Q: The target is a C-type lysozyme inhibitor domain-containing protein from Pseudomonas, and the binder is an antibody Fv.

Target sequence: MRLYGVTLTLLALLGGCVSQPGGAPWTHWVCDGDIDLHWRHVDGAADQVEVRLEATERVYQLNRQEVGSGTFYTDGQLAFHSKGKQGLVYWAQTDELIGRGCKAPGK

Starting binder: VH: EVTLKESGPALVKPTQTLTLTCTFSGFLLATSDADAGWIRQPPGKALEWLANIQSDDEKVYNPSLKNRLTISKDTSKNQVVLTMTNMDPVDTATYYCARLIPGYMDVWGQGTMVTVSS VL: DIQMTQSPSSLSASVGDRVTITCLASEDIIQLLAWYQQKPGKAPKLLIYAAKFLESGVPSRFSGSGSGTDYTLTISSLQPEDFATYYCQQDKALPFTFGGGTKVEIK

The two are predicted to dock like this:
């Protein structure tokens, strides 16, 4: 059998996946009070996420820490605690909550 | 308004199995992303966490009580059930169920007192 | 297991007093700590989550602070409805563990 499907797959994968700046697509969550949160896993770094805040246009790279409930990510400034399909995001150094009840829109 | 209510026997004899049911009102377990758990409090003493069941049905137990606890969820009845085997008088306590939002018990039931004696 | 040592075990105070309750964890819990209020014959009520954020409907006279192993609940001006037992709880590791409680009594 001819395997030209393999050739087509190689071209599509190389063209579609590797060349995109900024990595994987962003997951959009909305927190209580209509606060927008965008986050994604970092390709090639299984224990990292990137978080983008609506107001700052800044991307924060956060590292996973083991916790008893859900998944906790931080860089020492920003904290992102996700459990199932919900999240909590806040400034770790201050008393400022950014968002609670963060989840996919329409849920 | 979300409310939780515990139900089960008030009196259990030593060695018997305790079964407690937590009924949710004001939201549906089938469509919720919330987790549920059980906590107990002996009279005049501190709270002790027993078990959680997550929205994806993952179950975690207090290891000091391992092999005595089983937690399950019946979404058709909107209920969470705890079973505790080989009851002893030291297990006399008020038993609470709770809803969890990232590891914190944000809604509690009123509690049910369980006395273990002959 | 992470041991939570709460102090004092009880205290007497007057309406209007500033009250401070301390919770010491046996290891760093990275602010994954909650405070609960329990009145006699009632279930606990969540006051503070992630060490420092007030739950909805909790009066602003309550505040939480701390990092690492040392955490504090403060009531800035004690009110008659604040006479209760207070518990801390860590969410860093399983099993989740509670402090022994601090009973706040009227003087």
């Amino acid at each position: 059998m001819r395997l030209y499907g393999v050739t087509l797959t190689l071209l599509a994968l190389l063209g579609g996946c590797v060349s995109q700046p900024g990595g994987a697509p962003w997951t959009h969550w909305v927190c209580d009070g209509d606060i927008d949160l965008h986050w994604r896993h970092v390709d090639g770094a299984a224990d990292q996420v990137e978080v983008r805040l609506e107001a700052t246009e800044r991307v924060y790279q956060l590292n996973r820490q083991e916790v008893g409930s859900g998944t906790f990510y931080t860089d020492g400034q920003l904290a992102f605690h996700s459990k199932g399909k919900q999240g909590l995001v806040y400034w770790a150094q201050t008393d400022e909550l950014i968002g609670r009840g963060c989840k996919a829109p329409g849920k | 308004e979300v409310t939780l209510k515990e139900s089960g026997p008030a009196l259990v004899k030593p060695t018997q199995t305790l079964t407690l049911t937590c009924t949710f009102s004001g939201f549906l377990l089938a469509t919720s992303d919330a987790d549920a758990g059980w906590i107990r409090q002996p009279p005049g003493k501190a709270l002790e966490w027993l078990a959680n069941i997550q929205s994806d049905d993952e179950k975690v137990y207090n290891p000091s009580l391992k092999n005595r606890l089983t937690i399950s969820k019946d979404t058709s009845k909107n209920q969470v059930v705890l079973t505790m085997t080989n009851m002893d008088p030291v297990d006399t306590a008020t038993y609470y169920c709770a809803r969890l939002i990232p590891g914190y018990m944000d809604v509690w039931g009123q509690g049910t007192m369980v006395t273990v004696s002959s | 297991d992470i041991q939570m040592t709460q102090s004092p075990s009880s205290l007497s105070a007057s309406v209007g007093d500033r009250v401070t309750i301390t919770c010491l964890a046996s290891e760093d819990i990275i602010q994954l700590l909650a405070w609960y209020q329990q009145k006699p014959g009632k279930a606990p009520k969540l006051l503070i989550y992630a060490a420092k954020f007030l739950e909805s409907g909790v009066p602003s006279r309550f505040s939480g602070s701390g990092s690492g192993t040392d955490y504090t609940l403060t009531i800035s001006s004690l009110q008659p409805e604040d006479f209760a037992t207070y518990y801390c709880q860590q969410d860093k590791a399983l099993p989740f563990t509670f402090g022994g409680g601090t009973k706040v009594e009227i003087k």

Where is the binding site?

A: It spans several strands and their neighboring loops, with a mix of hydrophobic and charged side chains. All structures and binding effects here are computed predictions, not laboratory measurements.

H: and L: mark the binder's heavy and light chains, numbered sequentially rather than by an antibody scheme. Unprefixed residues are the target's. Each variant is made from, and compared with, the best design so far, called the template.

Q: Hypothetically, would L:F53M make this binder worse at binding the target or better?

A: Far worse, in the prediction. L:Phe53, in CDR-L2, rests against Tyr90, Asp95, Glu96 and Leu97. With methionine, the binder cannot be placed reliably, so its new contacts are unknown. A slender, flexible side chain may support this patch poorly. The starting design remains the template.

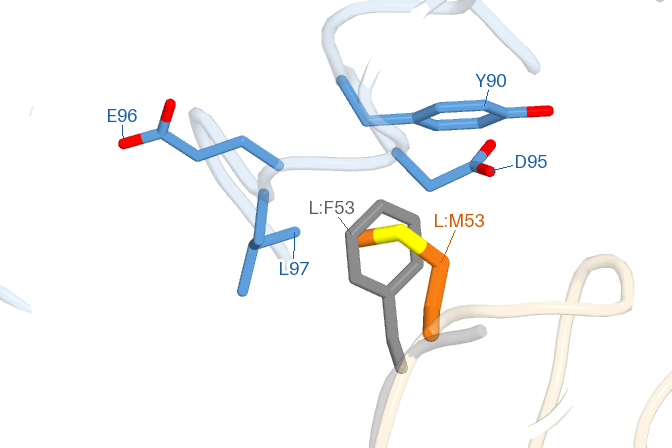
L:F53M beside Tyr90, Asp95, Glu96 and Leu97, with the old side chain gray, the new one orange and target residues blue. Dashes in these pictures mark polar contacts in a single prediction; the text counts only contacts that most of the models share.

Q: Explain what H:Q54D does to binding.

A: It enhances predicted binding. H:Gln54, in CDR-H2, has no stable contact with the target, whereas aspartate lies against Lys83 and forms a salt bridge with it. Pairing with that positive charge probably accounts for the gain. This variant becomes the template.

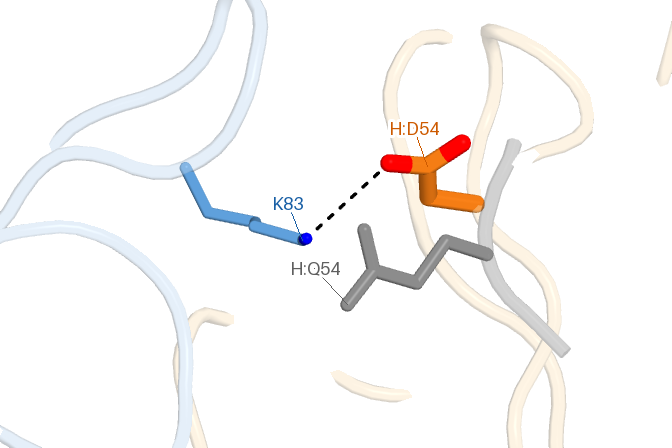
H:Q54D with the target's Lys83.

Q: Would you keep the L:I30L/L:L94V variant or drop it?

A: Either way; predicted binding hardly shifts. L:Leu30 retains isoleucine's contact with Phe72 and adds Gln65, while L:Val94 meets Gly68 as leucine did. Elsewhere, H:Asp56 gains a salt bridge to Lys85, but H:Asp54 loses its bridge to Lys83, and H:Pro102 comes away from His81 and Lys83. The gains and losses may cancel. Neither mutation is carried forward.

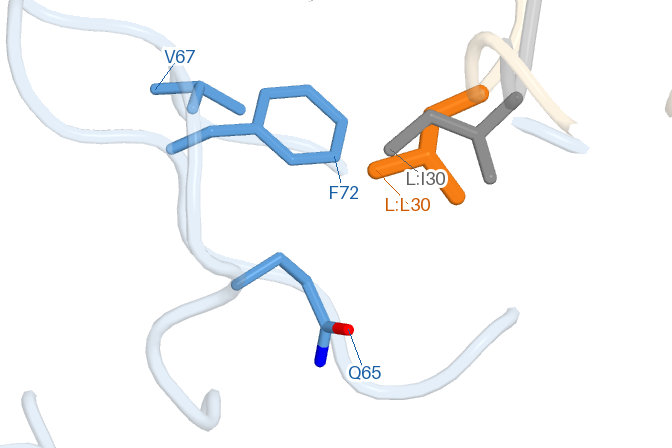
L:I30L with Gln65, Val67 and Phe72.

Q: I need a binder at least as good as the template. Does H:A34T clear that bar?

A: Yes, it is predicted to roughly match it. H:Ala34, in CDR-H1, only grazes Gln86, and threonine makes no lasting contact, so little seems to be at stake in this swap. The template keeps alanine.

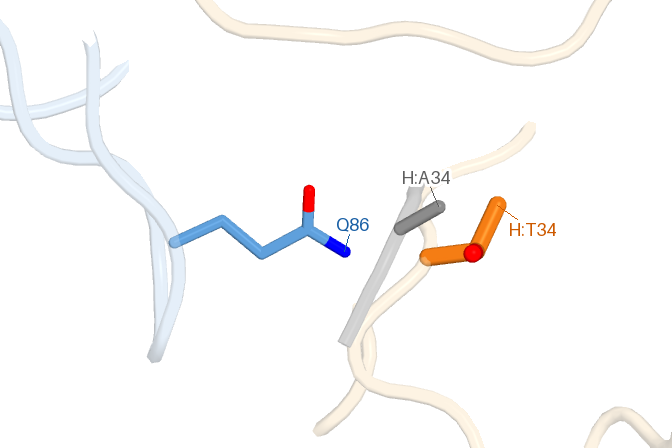
H:A34T with the target's Gln86.

Q: Would L:D91I make binding worse or better?

A: Better, according to the model. L:Asp91, in CDR-L3, makes a hydrogen bond from backbone to backbone with Gly68, while isoleucine just brushes Gly68, Ser69 and His81. Some other contacts disappear too, including the hydrogen bond between the H:Gly103 backbone and Ser69.

These changes don't explain the gain. One possibility is that aspartate pays a price for shedding water at the interface without a charged partner, which isoleucine avoids. L:D91I joins the template.

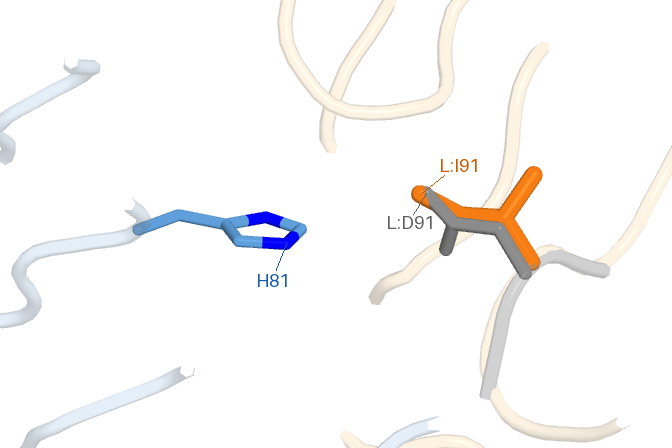
L:D91I with the target's His81.

Q: What does H:D56S/L:Y49E do to binding?

A: It impairs predicted binding. Serine gives up the salt bridge from H:Asp56 to Lys85. The framework residue L:Tyr49 lies against Leu88 and Arg100, and glutamate trades that packing for a salt bridge to Arg100. Meanwhile, Arg100 loses its bridge to H:Asp106 and its contact with H:Ile101, so the new charge pair may merely replace an existing one. Neither mutation can be blamed alone, and both are left out.

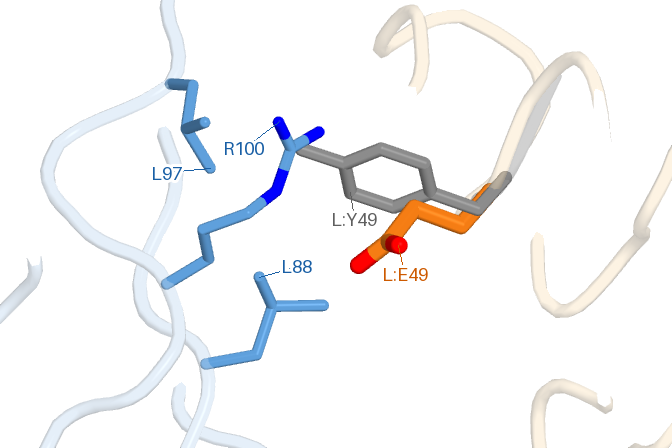
L:Y49E with Leu88, Leu97 and Arg100.

Q: Is L:I30K one to keep or to drop?

A: Drop it; modelled binding suffers. L:Ile30, in CDR-L1, sits against Phe72, while lysine only skims that ring and Gln65. Reduced packing may contribute, as may adding positive charge against a site that already has several basic residues, but the contacts don't settle the cause.

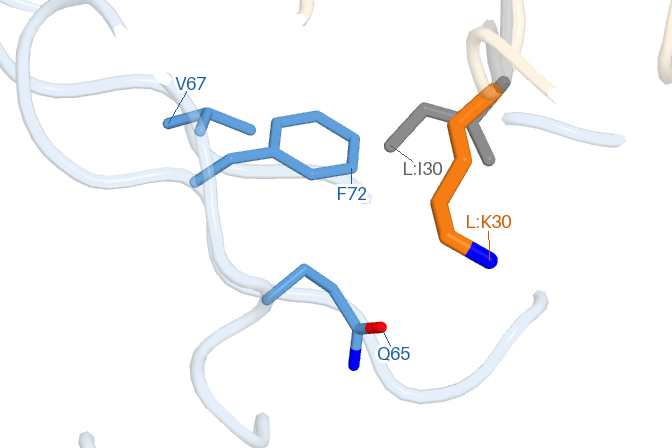
L:I30K with Gln65, Val67 and Phe72.

Q: Is L:I30E/L:F53I at least as good as the template?

A: Yes, and it is predicted to surpass it. L:Ile53 holds on to Tyr90, Glu96 and Leu97, giving up phenylalanine's contact with Asp95. L:Glu30 touches Gln65 and Phe72 only lightly, so firm packing there is evidently dispensable in this combination.

The neighbors rearrange as well. L:Lys52 loses hydrogen bonds to the backbones of Trp91 and Ala92 and settles against Asp95, L:Gln31 bonds to the Ala92 backbone, and H:Tyr104 reaches Leu88. This variant alone cannot divide the credit. Both mutations enter the template.

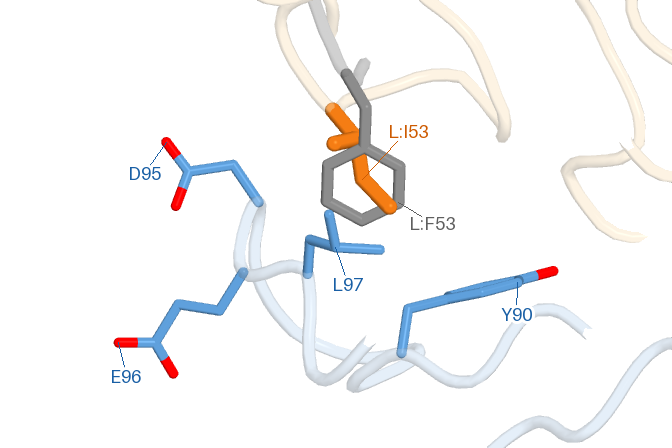
L:F53I with Tyr90, Asp95, Glu96 and Leu97.

Q: Hypothetically, would H:P102L leave the binder worse or better?

A: Much worse, by the prediction. H:Pro102, in CDR-H3, nestles among His81, Lys83, Gln86, Gly87 and Leu88. Leucine reaches most of these, exchanging Gly87 for Ser82. Although H:Asp35 gains a salt bridge to Lys83, the bridges from H:Asp56 to Lys85 and H:Glu58 to Lys83 are lost. Proline's compact ring restrains the backbone, and replacing it may shift how the heavy chain sits. Proline stays.

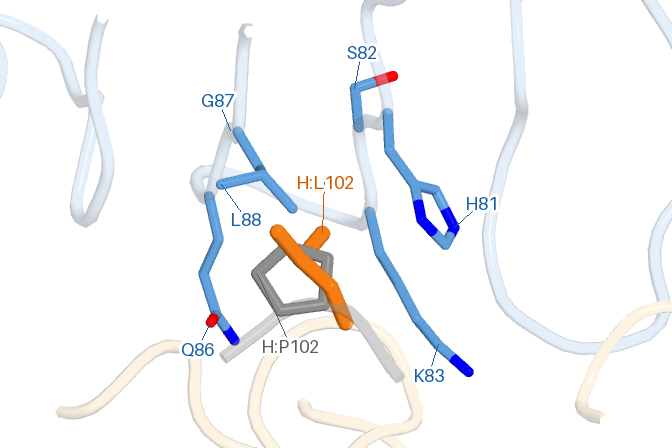
H:P102L with His81, Ser82, Lys83, Gln86, Gly87 and Leu88.

Q: Explain what the reversal L:I53F does to binding.

A: It severely impairs predicted binding. Phenylalanine regains Asp95, and L:Lys52 recovers its hydrogen bonds to Trp91 and Ala92. However, L:Gln31 loses its bond to Ala92, and H:Glu58 its salt bridge to Lys83.

Because L:Glu30 is still present, this variant isolates position L:53 and shows that isoleucine is strongly favored in this background. Its smaller, branched shape may let the surrounding loops seat better, even though it touches less of the target itself. The template retains it.

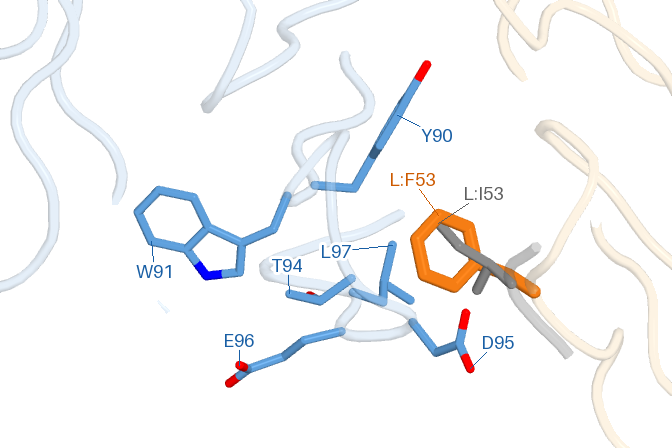
L:I53F with Tyr90, Trp91, Thr94, Asp95, Glu96 and Leu97.

Q: Would you keep H:Y104P or drop it?

A: Drop it; binding is expected to suffer greatly. H:Tyr104 leans on Leu88, and with proline the model finds no trustworthy arrangement of the complex. Proline removes both the aromatic ring and the backbone NH, so it could cost that contact and distort CDR-H3 as well.

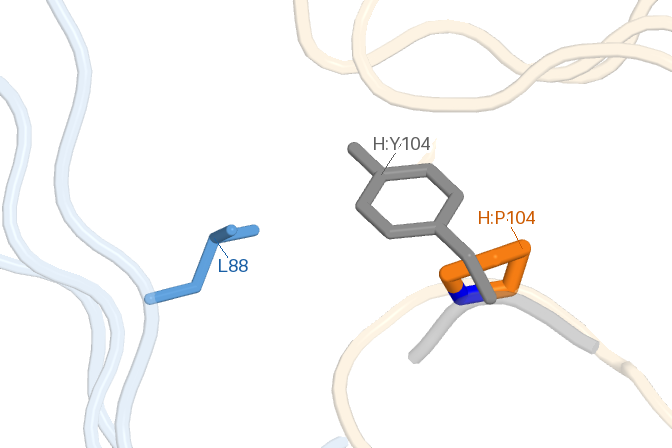
H:Y104P with the target's Leu88.

Q: With the template as the bar, does H:P102K clear it?

A: No, it is predicted to fall far short. Proline's fit against His81, Gly87, Leu88 and their neighbors gives way to a complex too uncertain to read contacts from. Lysine is long and flexible, and its charge would probably be unwelcome near Lys83 and Arg100. The template is unchanged.

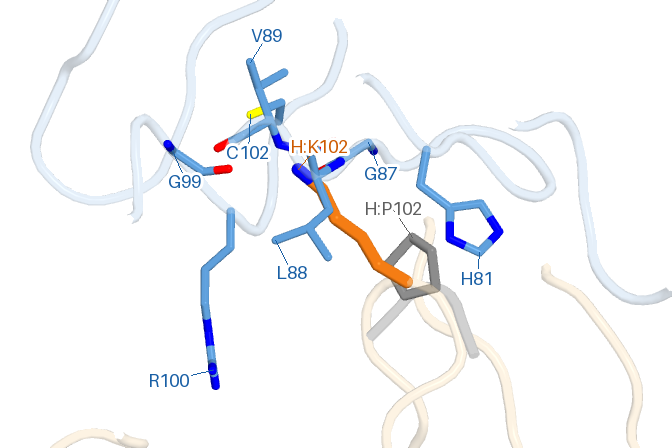
H:P102K laid onto the template's pose, with target residues including His81, Gly87, Leu88 and Arg100.

Q: Would binding be worse or better with L:L94H?

A: Far worse, as modelled. L:Leu94, in CDR-L3, makes only glancing contact with Gly68, and histidine does the same, so the contacts don't explain the drop. Valine was tolerated in an earlier double mutation, which suggests that an aliphatic side chain suits this spot better than a polar ring. Leucine stays.

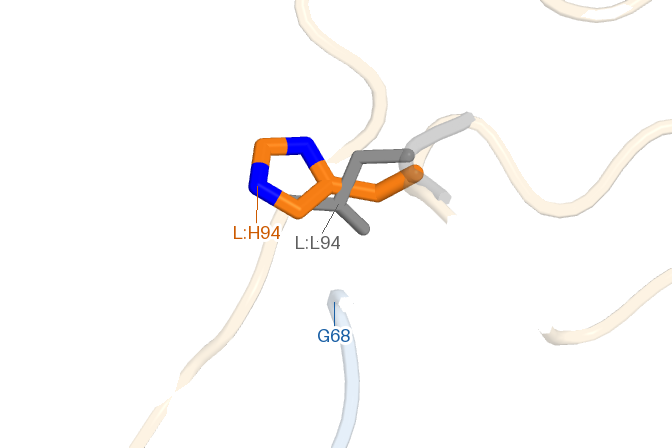
L:L94H with the target's Gly68.

Q: How does H:D54E affect binding?

A: It impairs binding in the prediction. H:Asp54 lies against Lys83 and Gly84 and forms a salt bridge with Lys83. Glutamate keeps that bridge and adds hydrogen bonds to Ser69 and the Gly84 backbone. Yet H:Asp56 loses its bridge to Lys85, and H:Glu58 its bridge to Lys83. The charge is the same, so the extra methylene may push the acidic loop out of register. The template keeps aspartate.

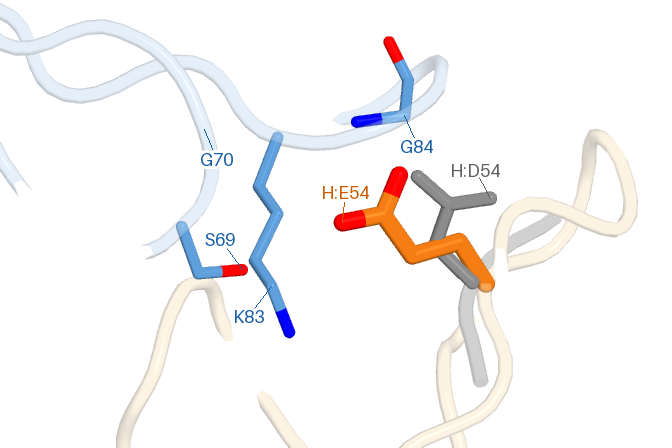
H:D54E with Ser69, Gly70, Lys83 and Gly84.

Q: Should H:P102H be kept or dropped?

A: Dropped; predicted binding suffers badly. Proline fits against His81, Lys83 and the stretch from Gln86 to Leu88, but histidine yields no dependable placement of the binder. Leucine, lysine and histidine differ widely in chemistry and all fare poorly, which points to proline's small size or backbone constraint as the feature that matters.

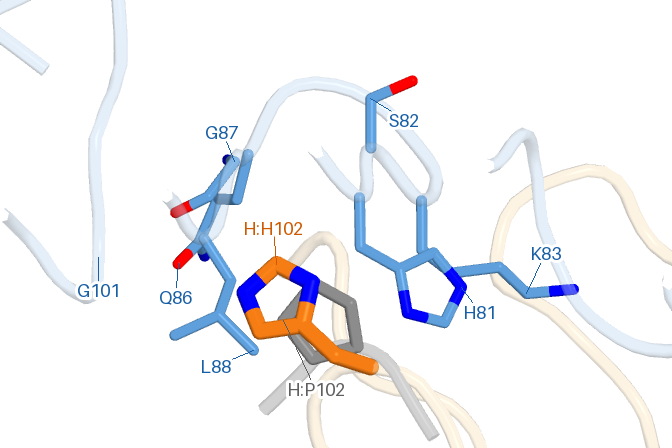
H:P102H with target residues including His81, Lys83, Gln86, Gly87 and Leu88.

Q: I need to at least equal the template. Does H:T31W manage that?

A: Yes, the two are predicted to be about level. Neither threonine nor tryptophan at this CDR-H1 position makes a consistent target contact, which is probably why the added bulk matters so little. The mutation is not carried forward.

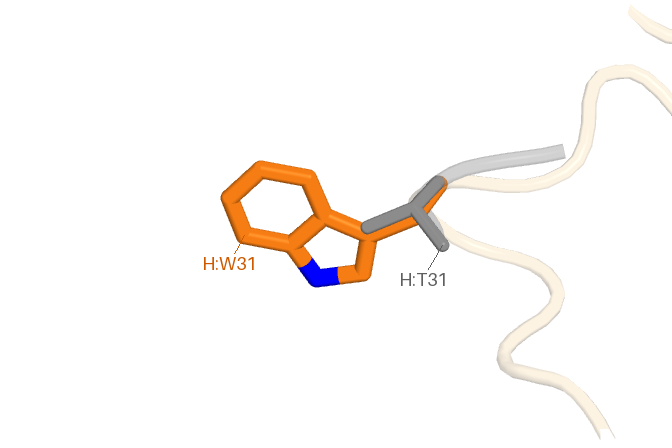
H:T31W, with no target residue near enough to be drawn.

Q: Which design is best overall?

A: The template carrying H:Q54D/L:I30E/L:F53I/L:D91I. It is predicted to bind far better than the starting design, and its interface is modelled with confidence.

Its sequence: VH: EVTLKESGPALVKPTQTLTLTCTFSGFLLATSDADAGWIRQPPGKALEWLANIDSDDEKVYNPSLKNRLTISKDTSKNQVVLTMTNMDPVDTATYYCARLIPGYMDVWGQGTMVTVSS VL: DIQMTQSPSSLSASVGDRVTITCLASEDIEQLLAWYQQKPGKAPKLLIYAAKILESGVPSRFSGSGSGTDYTLTISSLQPEDFATYYCQQIKALPFTFGGGTKVEIK

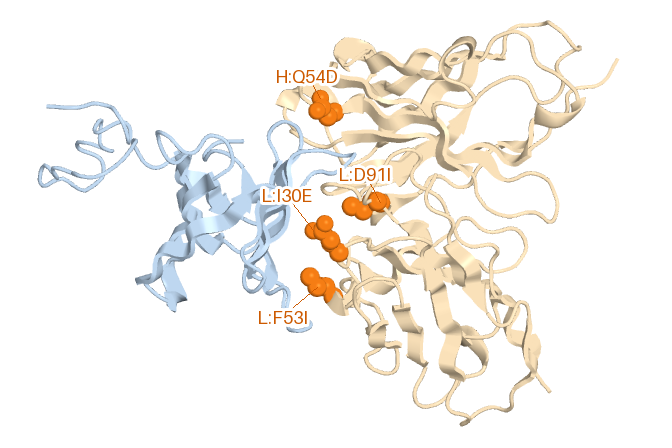
The whole final complex, with the target pale blue, the binder pale orange and the side chains that differ from the start as orange spheres.

Q: What does this target want from a binder?

A: The predictions favor acidic side chains facing its basic residues: H:Asp54 and H:Glu58 at Lys83, H:Asp56 at Lys85, and H:Asp106 and L:Glu55 at Arg100. Length appears to matter too, since aspartate is preferred to glutamate at H:54.

Against the strands, they favor compact, rigid H:Pro102, with H:Tyr104 and L:Tyr49 covering Leu88, and branched L:Ile53 on Tyr90 and the adjacent Leu97. Near the Gly68 loop, they favor isoleucine over aspartate at L:91 and an aliphatic residue at L:94. L:Glu30 is carried along, but no variant shows that it helps by itself.

They argue against larger residues at H:102, proline at H:104, methionine or phenylalanine at L:53, histidine at L:94, lysine at L:30, and the H:D56S/L:Y49E pair. Extra contacts at the mutated residue do not ensure better predicted binding, so each mutation is best judged together with what its neighbors gain and lose.